Antibody Fv variants against a NIPSNAP protein

Target, a NIPSNAP protein from Pseudomonadota (possibly a single domain of it): MVVEERIYTLHHGKVPEYLALYEQDGRDIQLRILGCNVGYYSVDIGPQNTVVHLWAYDSLAERERRRAALTQNPEWQAYILKIRPLILVQETRILRPAGFFADWVSTQLEQADVI

Starting Fv (H: heavy, L: light, each chain numbered sequentially): VH: QVQLVQSGAEVKKPGSSVKVSCKASGYTFSYYAIHWVRQAPGQGLEWIGYIVLELKTLEYNQKFKDKATITADESTNTAYMELSSLRSEDTAVYYCARFYRPDHYWGQGTLVTVSS VL: DIQMTQSPSTLSASVGDRVTITCSASSSIRSLHWYQQKPGKAPKLLIYTISNLISGVPARFSGSGSGTEFTLTISSLQPDDFATYYCHQGRRGRVTFGQGTKVEVK

Predicted structure:
Amino acid sequence: MVVEERIYTLHHGKVPEYLALYEQDGRDIQLRILGCNVGYYSVDIGPQNTVVHLWAYDSLAERERRRAALTQNPEWQAYILKIRPLILVQETRILRPAGFFADWVSTQLEQADVI
Amino acid sequence: QVQLVQSGAEVKKPGSSVKVSCKASGYTFSYYAIHWVRQAPGQGLEWIGYIVLELKTLEYNQKFKDKATITADESTNTAYMELSSLRSEDTAVYYCARFYRPDHYWGQGTLVTVSS
Amino acid sequence: DIQMTQSPSTLSASVGDRVTITCSASSSIRSLHWYQQKPGKAPKLLIYTISNLISGVPARFSGSGSGTEFTLTISSLQPDDFATYYCHQGRRGRVTFGQGTKVEVK
Repeated sequence: MVVEERIYTLHHGKVPEYLALYEQDGRDIQLRILGCNVGYYSVDIGPQNTVVHLWAYDSLAERERRRAALTQNPEWQAYILKIRPLILVQETRILRPAGFFADWVSTQLEQADVI
Repeated sequence: QVQLVQSGAEVKKPGSSVKVSCKASGYTFSYYAIHWVRQAPGQGLEWIGYIVLELKTLEYNQKFKDKATITADESTNTAYMELSSLRSEDTAVYYCARFYRPDHYWGQGTLVTVSS
Repeated sequence: DIQMTQSPSTLSASVGDRVTITCSASSSIRSLHWYQQKPGKAPKLLIYTISNLISGVPARFSGSGSGTEFTLTISSLQPDDFATYYCHQGRRGRVTFGQGTKVEVK
């Protein structure tokens, strides 16, 4: 069980436009293909113009399969063309839930809509 | 309207094989799983496996790994399940289903009868 | 895979009775669904994720439970409720059903 943290630094003042495009064109596709969203945030205090989103997976192999399907999806590719000019930097990290938090993450995986 | 329409009933002899089809309509076929479930006469539901074309995922219940072969054809929006080396205990109604929200959709079922 | 054990296997009841069906999982699960099936028909989803009624399902149906123990309750049985009921879990698409509970006329 792993959690992928994705951190997007956007060009100055572009977070509202990014979030609107995501909600309109990207979110439903990403939820269907990746399965389990465990967080989606913009930074309020700290590094400005930053979005952080987190996705849970049963394993790294499952993450790789779902990410491959996402990048091959034509609707997602069309969405990416709209948001790419807004993104300055993309970072990602693979996290392991702490032992005391693992049950919560497992619950999100079980309760996520499953294909 | 999401709809799953299965092929008609089959009568087979022991040792033969059968291929059941499930034609989907009303949604983008490759995006969602098609599950196969069987129900022997007077018995409960047993999950066989599923296929998702977009995710390139094919999963089987271990019990059916050597009995069933699940495939799909995106060009015809049709899922298939082939059962090999049929025995009398394989007599059942076989369902295809889509379990993704907003609701669960089931095919009408295909009766496969195996008798000598 | 997670095994689901459902009880009772058969239940005789009269219209107006309170009916309780239980489902036990071989290990802790957080999500469980309930189906109704009538003879010659495909199963119909009643309740998803333990306690959420599907649109159009009468309020007399309710679900509860946590961990390994789950319950479907019909508060006042109606003639349309004589059917077989299955619990179902589907984590990561890997589905297991309970053995079923047939609710029949007493």

All structures and binding effects here came from model predictions, and none should be taken as an experimental result.

Variant 1. L:G90N + L:R92K, both in CDR-L3, scored level with the starting design, which remained the current lead. L:Gly90 had only grazed target Val114, whereas asparagine hydrogen-bonded to the backbone of Ile115. Lysine preserved the salt bridge from L:Arg92 to target Asp58, as one would expect of another long cation. Nearby, L:Arg91 lost contact with target Glu110, which may have offset the new bond.

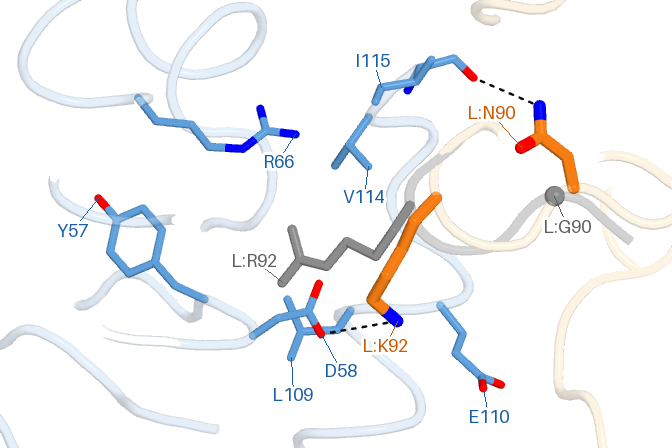
L:R92K and L:G90N near target Asp58, Glu110, Val114 and Ile115, with old side chains in gray, new ones in orange and target residues in blue. Only one of the repeated predictions is pictured each time, with dashes for its possible hydrogen bonds; the description keeps to bonds found in a majority of the models.

Variant 2. H:T57E + L:R30A was predicted to bind better and became the current lead. In CDR-H2, H:Thr57 had hardly reached Arg65 on a target helix, but the longer, negatively charged glutamate formed a salt bridge with it. In CDR-L1, alanine gave up the hydrogen bond from L:Arg30 to target Thr107, yet still lay against Thr107 and Glu110. It also met Gln111, and its backbone now bonded to both Glu110 and Gln111. Either swap could have supplied the gain.

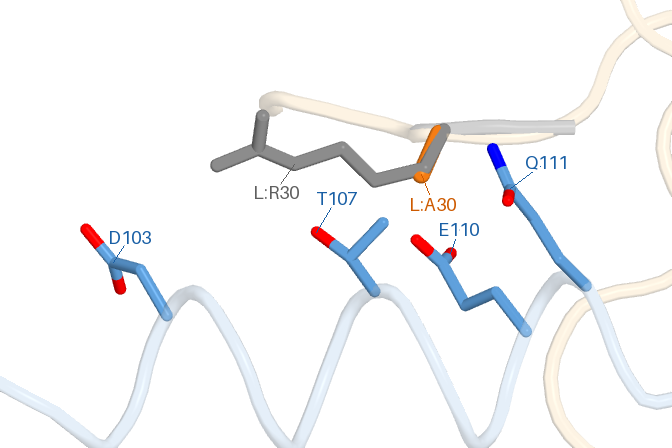
L:R30A with target Thr107, Glu110 and Gln111.

Variant 3. H:E54Y + L:R92K scored far below the current lead and was dropped. H:Glu54 in CDR-H2 had made a salt bridge with target Arg32, rested against Ile33 and hydrogen-bonded to Asn73, while L:Arg92 had paired with Asp58. The variant could not be placed reliably on the target, so its contacts were unknown. Since L:R92K had been tolerated in variant 1, the likelier cause was the replacement of the glutamate by a bulky, neutral ring.

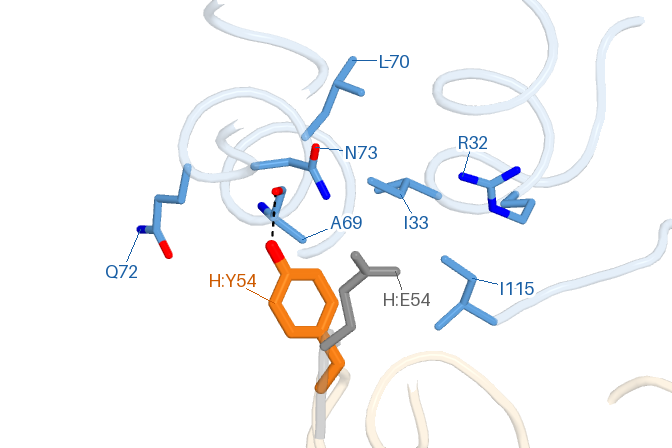
H:E54Y with target Arg32, Ile33 and Asn73.

Variant 4. L:I29V made no appreciable difference to predicted binding and was not kept. Isoleucine and valine both just brushed target Glu110 from this CDR-L1 position, so removing one carbon left the interface much as it was.

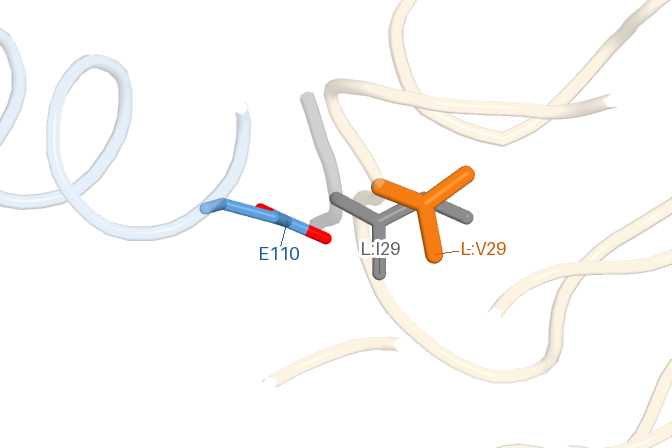
L:I29V beside target Glu110.

Variant 5. L:A30P was disfavored by the calculation, and alanine stayed. Proline still touched target Glu110 but lost the contacts with Thr107 and Gln111, along with the backbone hydrogen bonds to Glu110 and Gln111. Proline has no amide hydrogen and restricts the backbone, which probably hindered CDR-L1 from pairing with this stretch. A new contact between L:Arg92 and target Leu109 did not make up for it.

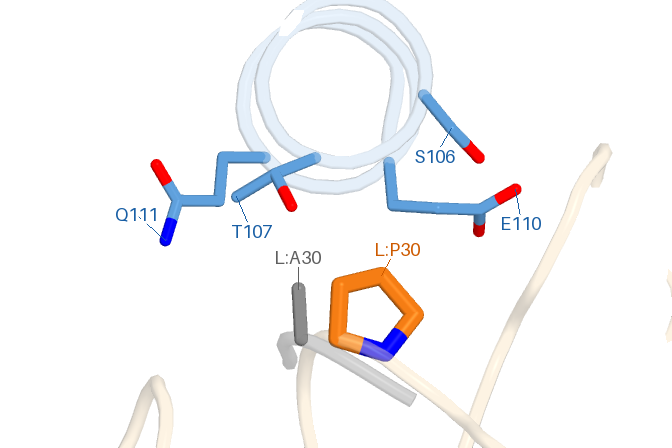
L:A30P with target Thr107, Glu110 and Gln111.

Variant 6. With L:R92Q, the predicted effect was neutral and the current lead stood. Glutamine remained against target Asp58, exchanging the salt bridge for a hydrogen bond. In this pose a long polar side chain seemed sufficient, even without a charge.

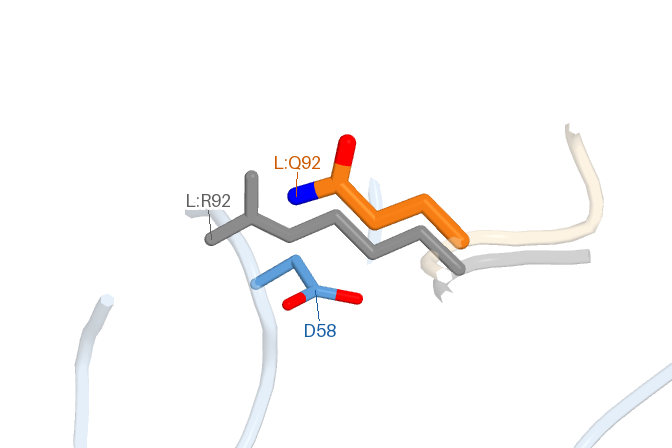
L:R92Q facing target Asp58.

Variant 7. H:R101L + L:T49N scored about even with the current lead and was set aside. H:Arg101 in CDR-H3 had formed a salt bridge with target Asp113, whereas leucine found no lasting partner. In CDR-L2, asparagine kept the contact L:Thr49 had with target Gln111 and added a hydrogen bond to its backbone. L:Ser31 also settled against Glu110 and Gln111. Either the salt bridge mattered little or the light-chain gains covered its loss.

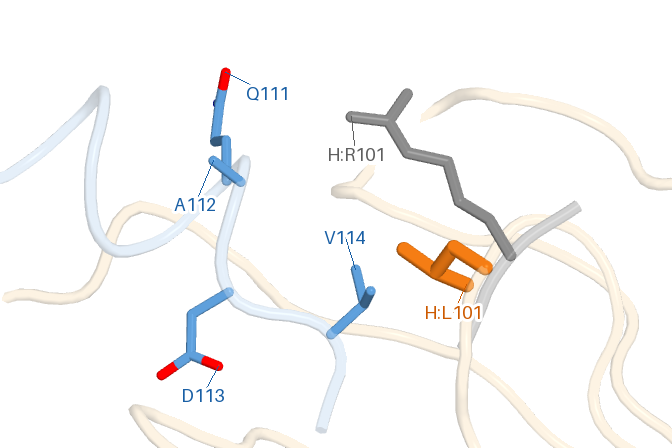
H:R101L near target Gln111, Asp113 and Val114.

Variant 8. H:E54D + L:I29F was predicted to bind far worse and was discarded. No trustworthy pose emerged to compare with the contacts of H:Glu54 at target Arg32, Ile33 and Asn73. Aspartate has the same charge but less reach, so length may matter here. However, a phenylalanine ring at L:29, previously only on the fringe of target Glu110, could also have distorted CDR-L1.

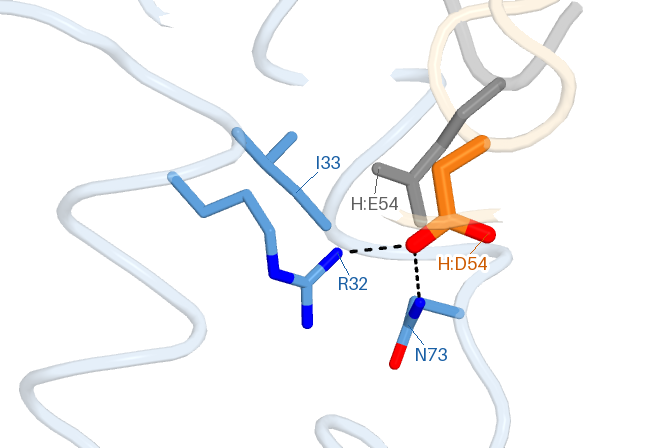
H:E54D with target Arg32, Ile33 and Asn73.

Variant 9. The calculation favored H:V52D + L:I29L, making it the current lead. The swapped residues' own contacts did not explain this. H:Val52 in CDR-H2 had skimmed target Ile115, aspartate had no consistent partner, and L:Leu29 was as marginal to Glu110 as isoleucine had been.

Elsewhere, H:Tyr31 moved against target Glu75 and the H:Leu55 backbone bonded to Arg65. On the other hand, H:Glu57 approached the like-charged target Glu62, H:Tyr50 left Ile115, and L:Arg92 sat less snugly against Asp58. An indirect adjustment of the loops was a plausible source of the gain.

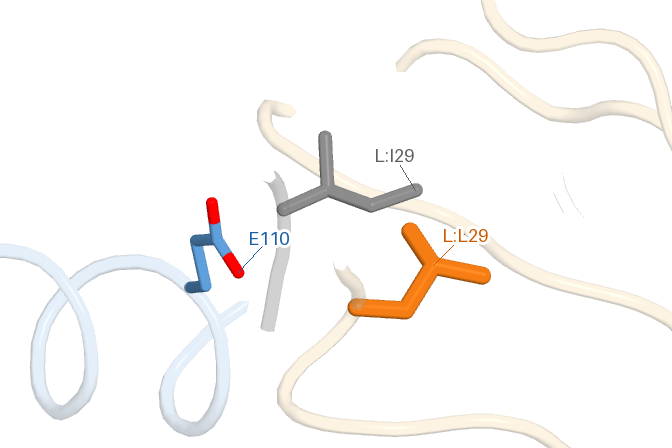
L:I29L beside target Glu110.

Variant 10. H:Y31F + L:S31R left predicted binding essentially unchanged and was not adopted. In CDR-H1, phenylalanine lay against target Arg32 and Glu75 as tyrosine had, but lacked the hydroxyl to bond with Glu75. L:Ser31 in CDR-L1 had no stable contact in the current lead, while arginine reached the backbones of target Glu110 and Gln111. Gains and losses may have cancelled, including those nearby, where H:Arg101 picked up target Val114 and H:Tyr32 left Arg32.

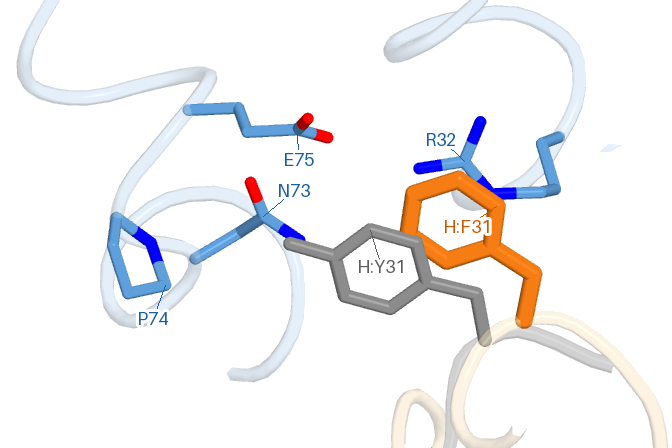
H:Y31F with target Arg32 and Glu75.

Variant 11. For H:R101H + L:S31N the predicted effect was negative, so neither swap was kept. In the current lead, H:Arg101 bonded to the backbone of target Gln111 and leaned on Ile115. Histidine bonded to the Val114 backbone instead and touched both Val114 and Ile115. Asparagine at the previously unengaged L:31 bonded to the backbones of target Glu110 and Asp113. Although L:His88 lost Ile115, the contacts offered no clear reason for the decline, a reminder that extra hydrogen bonds need not improve a design.

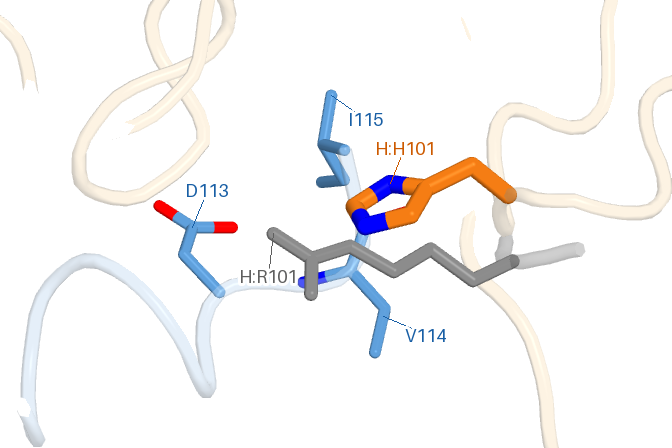
H:R101H with target Asp113, Val114 and Ile115, the old binder overlaid on the new pose.

Variant 12. H:Y31D + L:A30R scored neither above nor below the current lead, which was retained. Aspartate formed a salt bridge and a backbone hydrogen bond with target Arg32 and also bonded to Asn73. The price was a negative charge beside Glu75, which had been the tyrosine's hydrogen-bond partner. Arginine at L:30 stayed against target Gln111 and bonded to Gln108, but the backbone bond to Glu110 disappeared. Even with a new salt bridge from H:Glu57 to target Arg66, the trades appeared to balance.

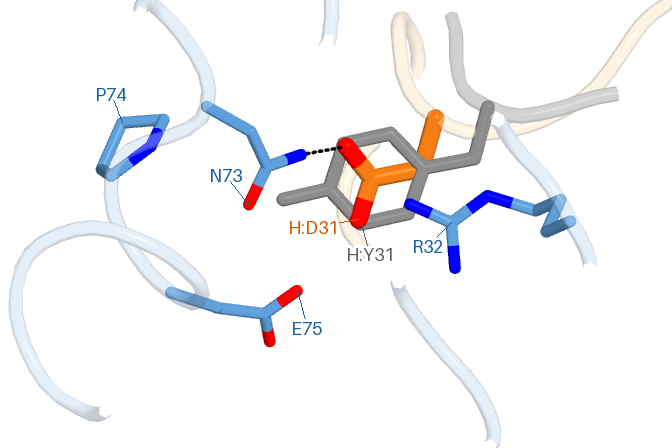
H:Y31D among target Arg32, Asn73 and Glu75.

Variant 13. H:L55F + L:A30T was predicted to diminish binding and went no further. In CDR-H2, phenylalanine extended the leucine's contact with target Ile33 to Arg65, Arg66 and Ala69, but the backbone bond to Arg65 was lost. Threonine at L:30 bonded to the target Gln111 backbone while giving up the bond to Glu110. H:Tyr31 also came away from target Glu75. The larger side chains may have nudged their loops out of position, though their effects could not be separated.

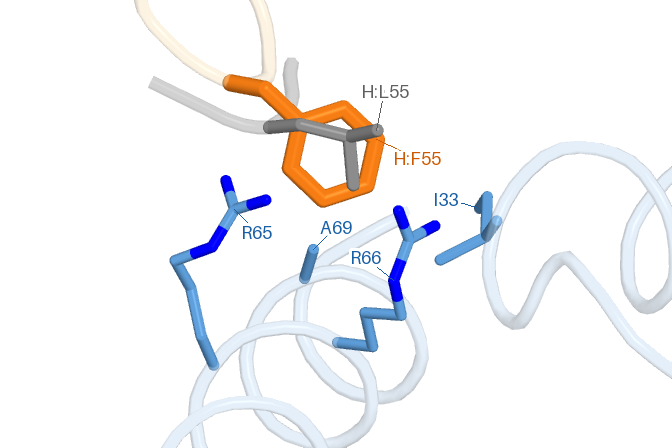
H:L55F against target Ile33, Arg65, Arg66 and Ala69.

Variant 14. H:Y31F + L:H33F scored far below the current lead and was rejected. As in variant 10, H:Phe31 stayed against target Arg32 and Glu75 without the hydrogen bond. L:His33 in CDR-L1 had touched target Ile115 and bonded to its backbone, whereas phenylalanine offered only nonpolar contact with Val114 and Ile115. With H:Y31F tolerated earlier, suspicion fell on L:H33F, which may have left a polar group at the target's C-terminus without a partner.

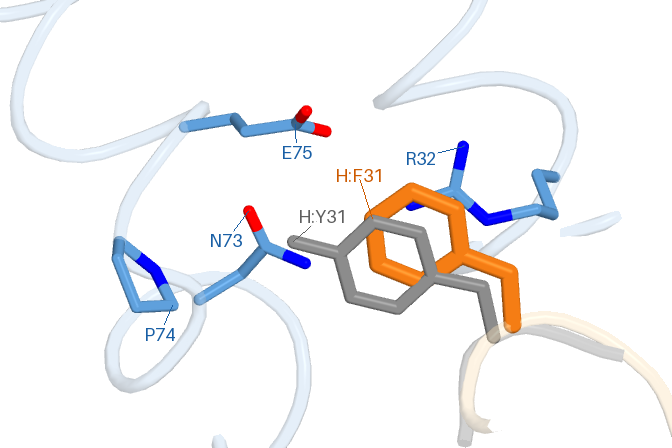
H:Y31F beside target Arg32 and Glu75.

Variant 15. H:Y31D + L:S28Y was predicted to boost binding and took over as the current lead. L:Ser28 in CDR-L1 had scarcely met target Glu110, but tyrosine lay against Gln111 and bonded to it through its own backbone. H:Asp31 gave up the tyrosine's contacts with target Arg32 and Glu75 for a backbone bond to Arg32, again with its charge close to Glu75.

The pose shifted as well. H:Tyr32 now hydrogen-bonded to target Arg32 and Glu75, while H:Glu54 moved against Asn73 and lost its salt bridge with Arg32. Variant 12 hinted that H:Y31D was not enough by itself, but neither swap was tested alone.

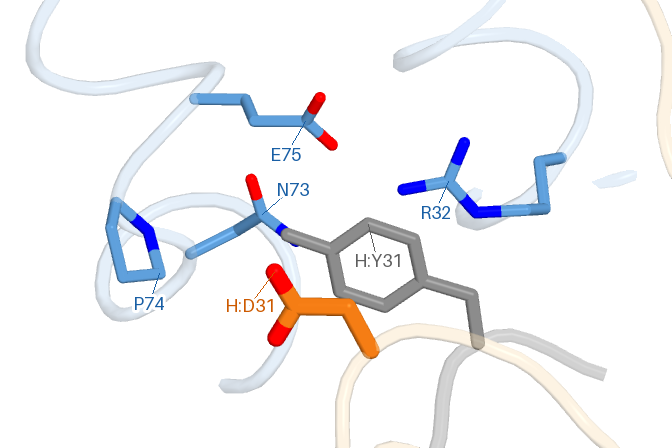
H:Y31D with target Arg32, Asn73 and Glu75.

Variant 16. H:F99L scored above the current lead and replaced it. Both side chains rested against target Ile115 from CDR-H3, and the only other change was the loss of a salt bridge between H:Arg101 and target Asp28. The gain belonged to this swap, although the contacts did not show why. The smaller, more flexible leucine may have fitted the branched isoleucine more comfortably.

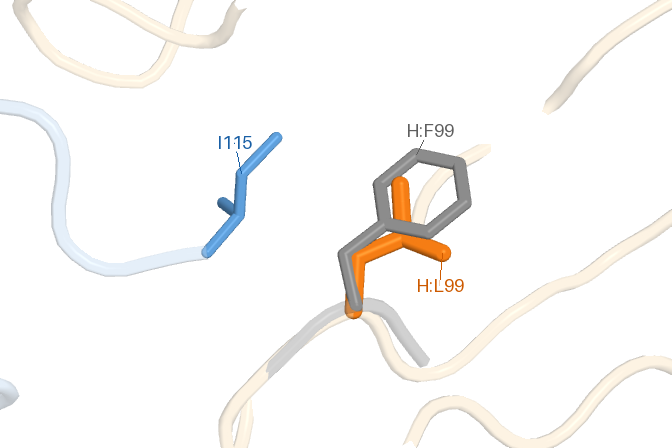
H:F99L against target Ile115.

Variant 17. H:Y32T + H:L99R was strongly disfavored by the calculation, leaving the current lead in place. Threonine in CDR-H1 lost the tyrosine's bonds to target Arg32 and Glu75, presumably being too short to reach them. Arginine abandoned target Ile115 for a salt bridge with Asp113, contact with Val114 and a bond to the Ala112 backbone. The pose moved, loosening H:Leu55 and H:Glu57 from target Arg65. The new salt bridge and a restored one from H:Glu54 to Arg32 did not compensate, and either swap could have been responsible.

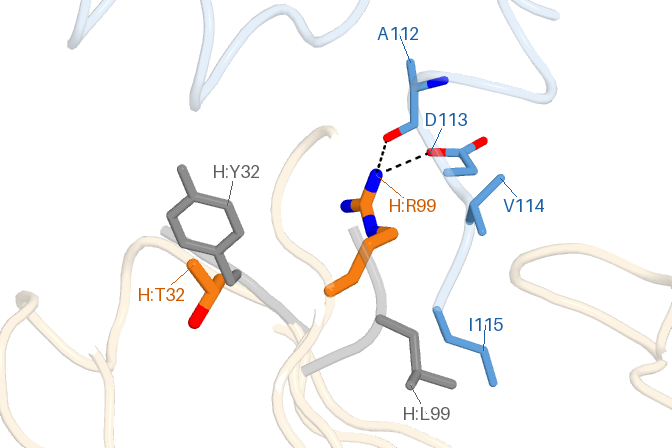
H:L99R and H:Y32T with target Ala112, Asp113, Val114 and Ile115, the old binder overlaid on the new pose.

Variant 18. L:R92V was predicted to bind far worse and was not kept. By this stage L:Arg92 formed a salt bridge with target Asp58, lay along Leu109 and Glu110, and bonded to the backbones of Leu109 and Ala112. Valine managed only a backbone-to-backbone bond with Asp113. The pose shifted, and although H:Asp31 gained a salt bridge with target Arg32, H:Tyr32 lost its hydrogen bonds and H:Glu57 its bridge to Arg66. Given the earlier tolerance of lysine and glutamine, length and polarity probably mattered more than charge alone.

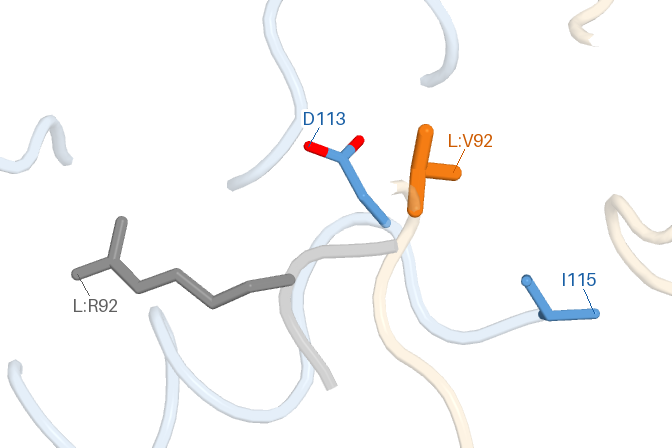
L:R92V with target Asp113 and Ile115, the old binder overlaid on the new pose.

The best design was variant 16, carrying H:Y31D + H:V52D + H:T57E + H:F99L + L:S28Y + L:I29L + L:R30A. It scored far above the starting Fv, and its interface was modelled with confidence.

Final sequence: VH: QVQLVQSGAEVKKPGSSVKVSCKASGYTFSDYAIHWVRQAPGQGLEWIGYIDLELKELEYNQKFKDKATITADESTNTAYMELSSLRSEDTAVYYCARLYRPDHYWGQGTLVTVSS VL: DIQMTQSPSTLSASVGDRVTITCSASSYLASLHWYQQKPGKAPKLLIYTISNLISGVPARFSGSGSGTEFTLTISSLQPDDFATYYCHQGRRGRVTFGQGTKVEVK

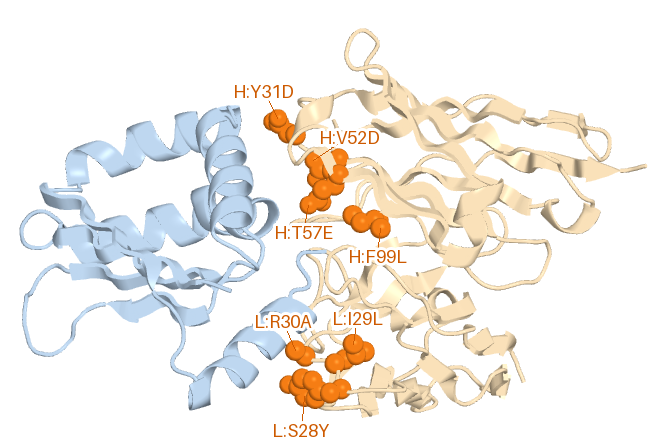
The whole final complex, with the target in pale blue, the binder in pale orange and side chains that differ from the start as orange spheres.

On the target's helical face, the predictions favored a glutamate at H:57 to pair with Arg65 and Arg66, with leucine retained at H:55. They also favored H:Glu54 against target Ile33 and Asn73, and H:Tyr32 spanning Arg32 and Glu75. H:31 was more permissive. Most of these preferences came from paired swaps and remain tentative.

Along the target's C-terminal stretch, the predictions favored leucine over phenylalanine at H:99 against Ile115, and a polar ring, L:His33, beside Asp113 and Ile115. L:Tyr28 and L:Ala30 supplied backbone bonds to target Gln111. L:92 called for a long polar side chain toward target Asp58, with arginine also covering Leu109 and Glu110.

The clearest things to avoid were valine at L:92 and proline at L:30, each disfavored on its own. Pairs that replaced H:Glu54, H:Tyr32 or L:His33 all scored far lower, so the predictions favored leaving those residues in place.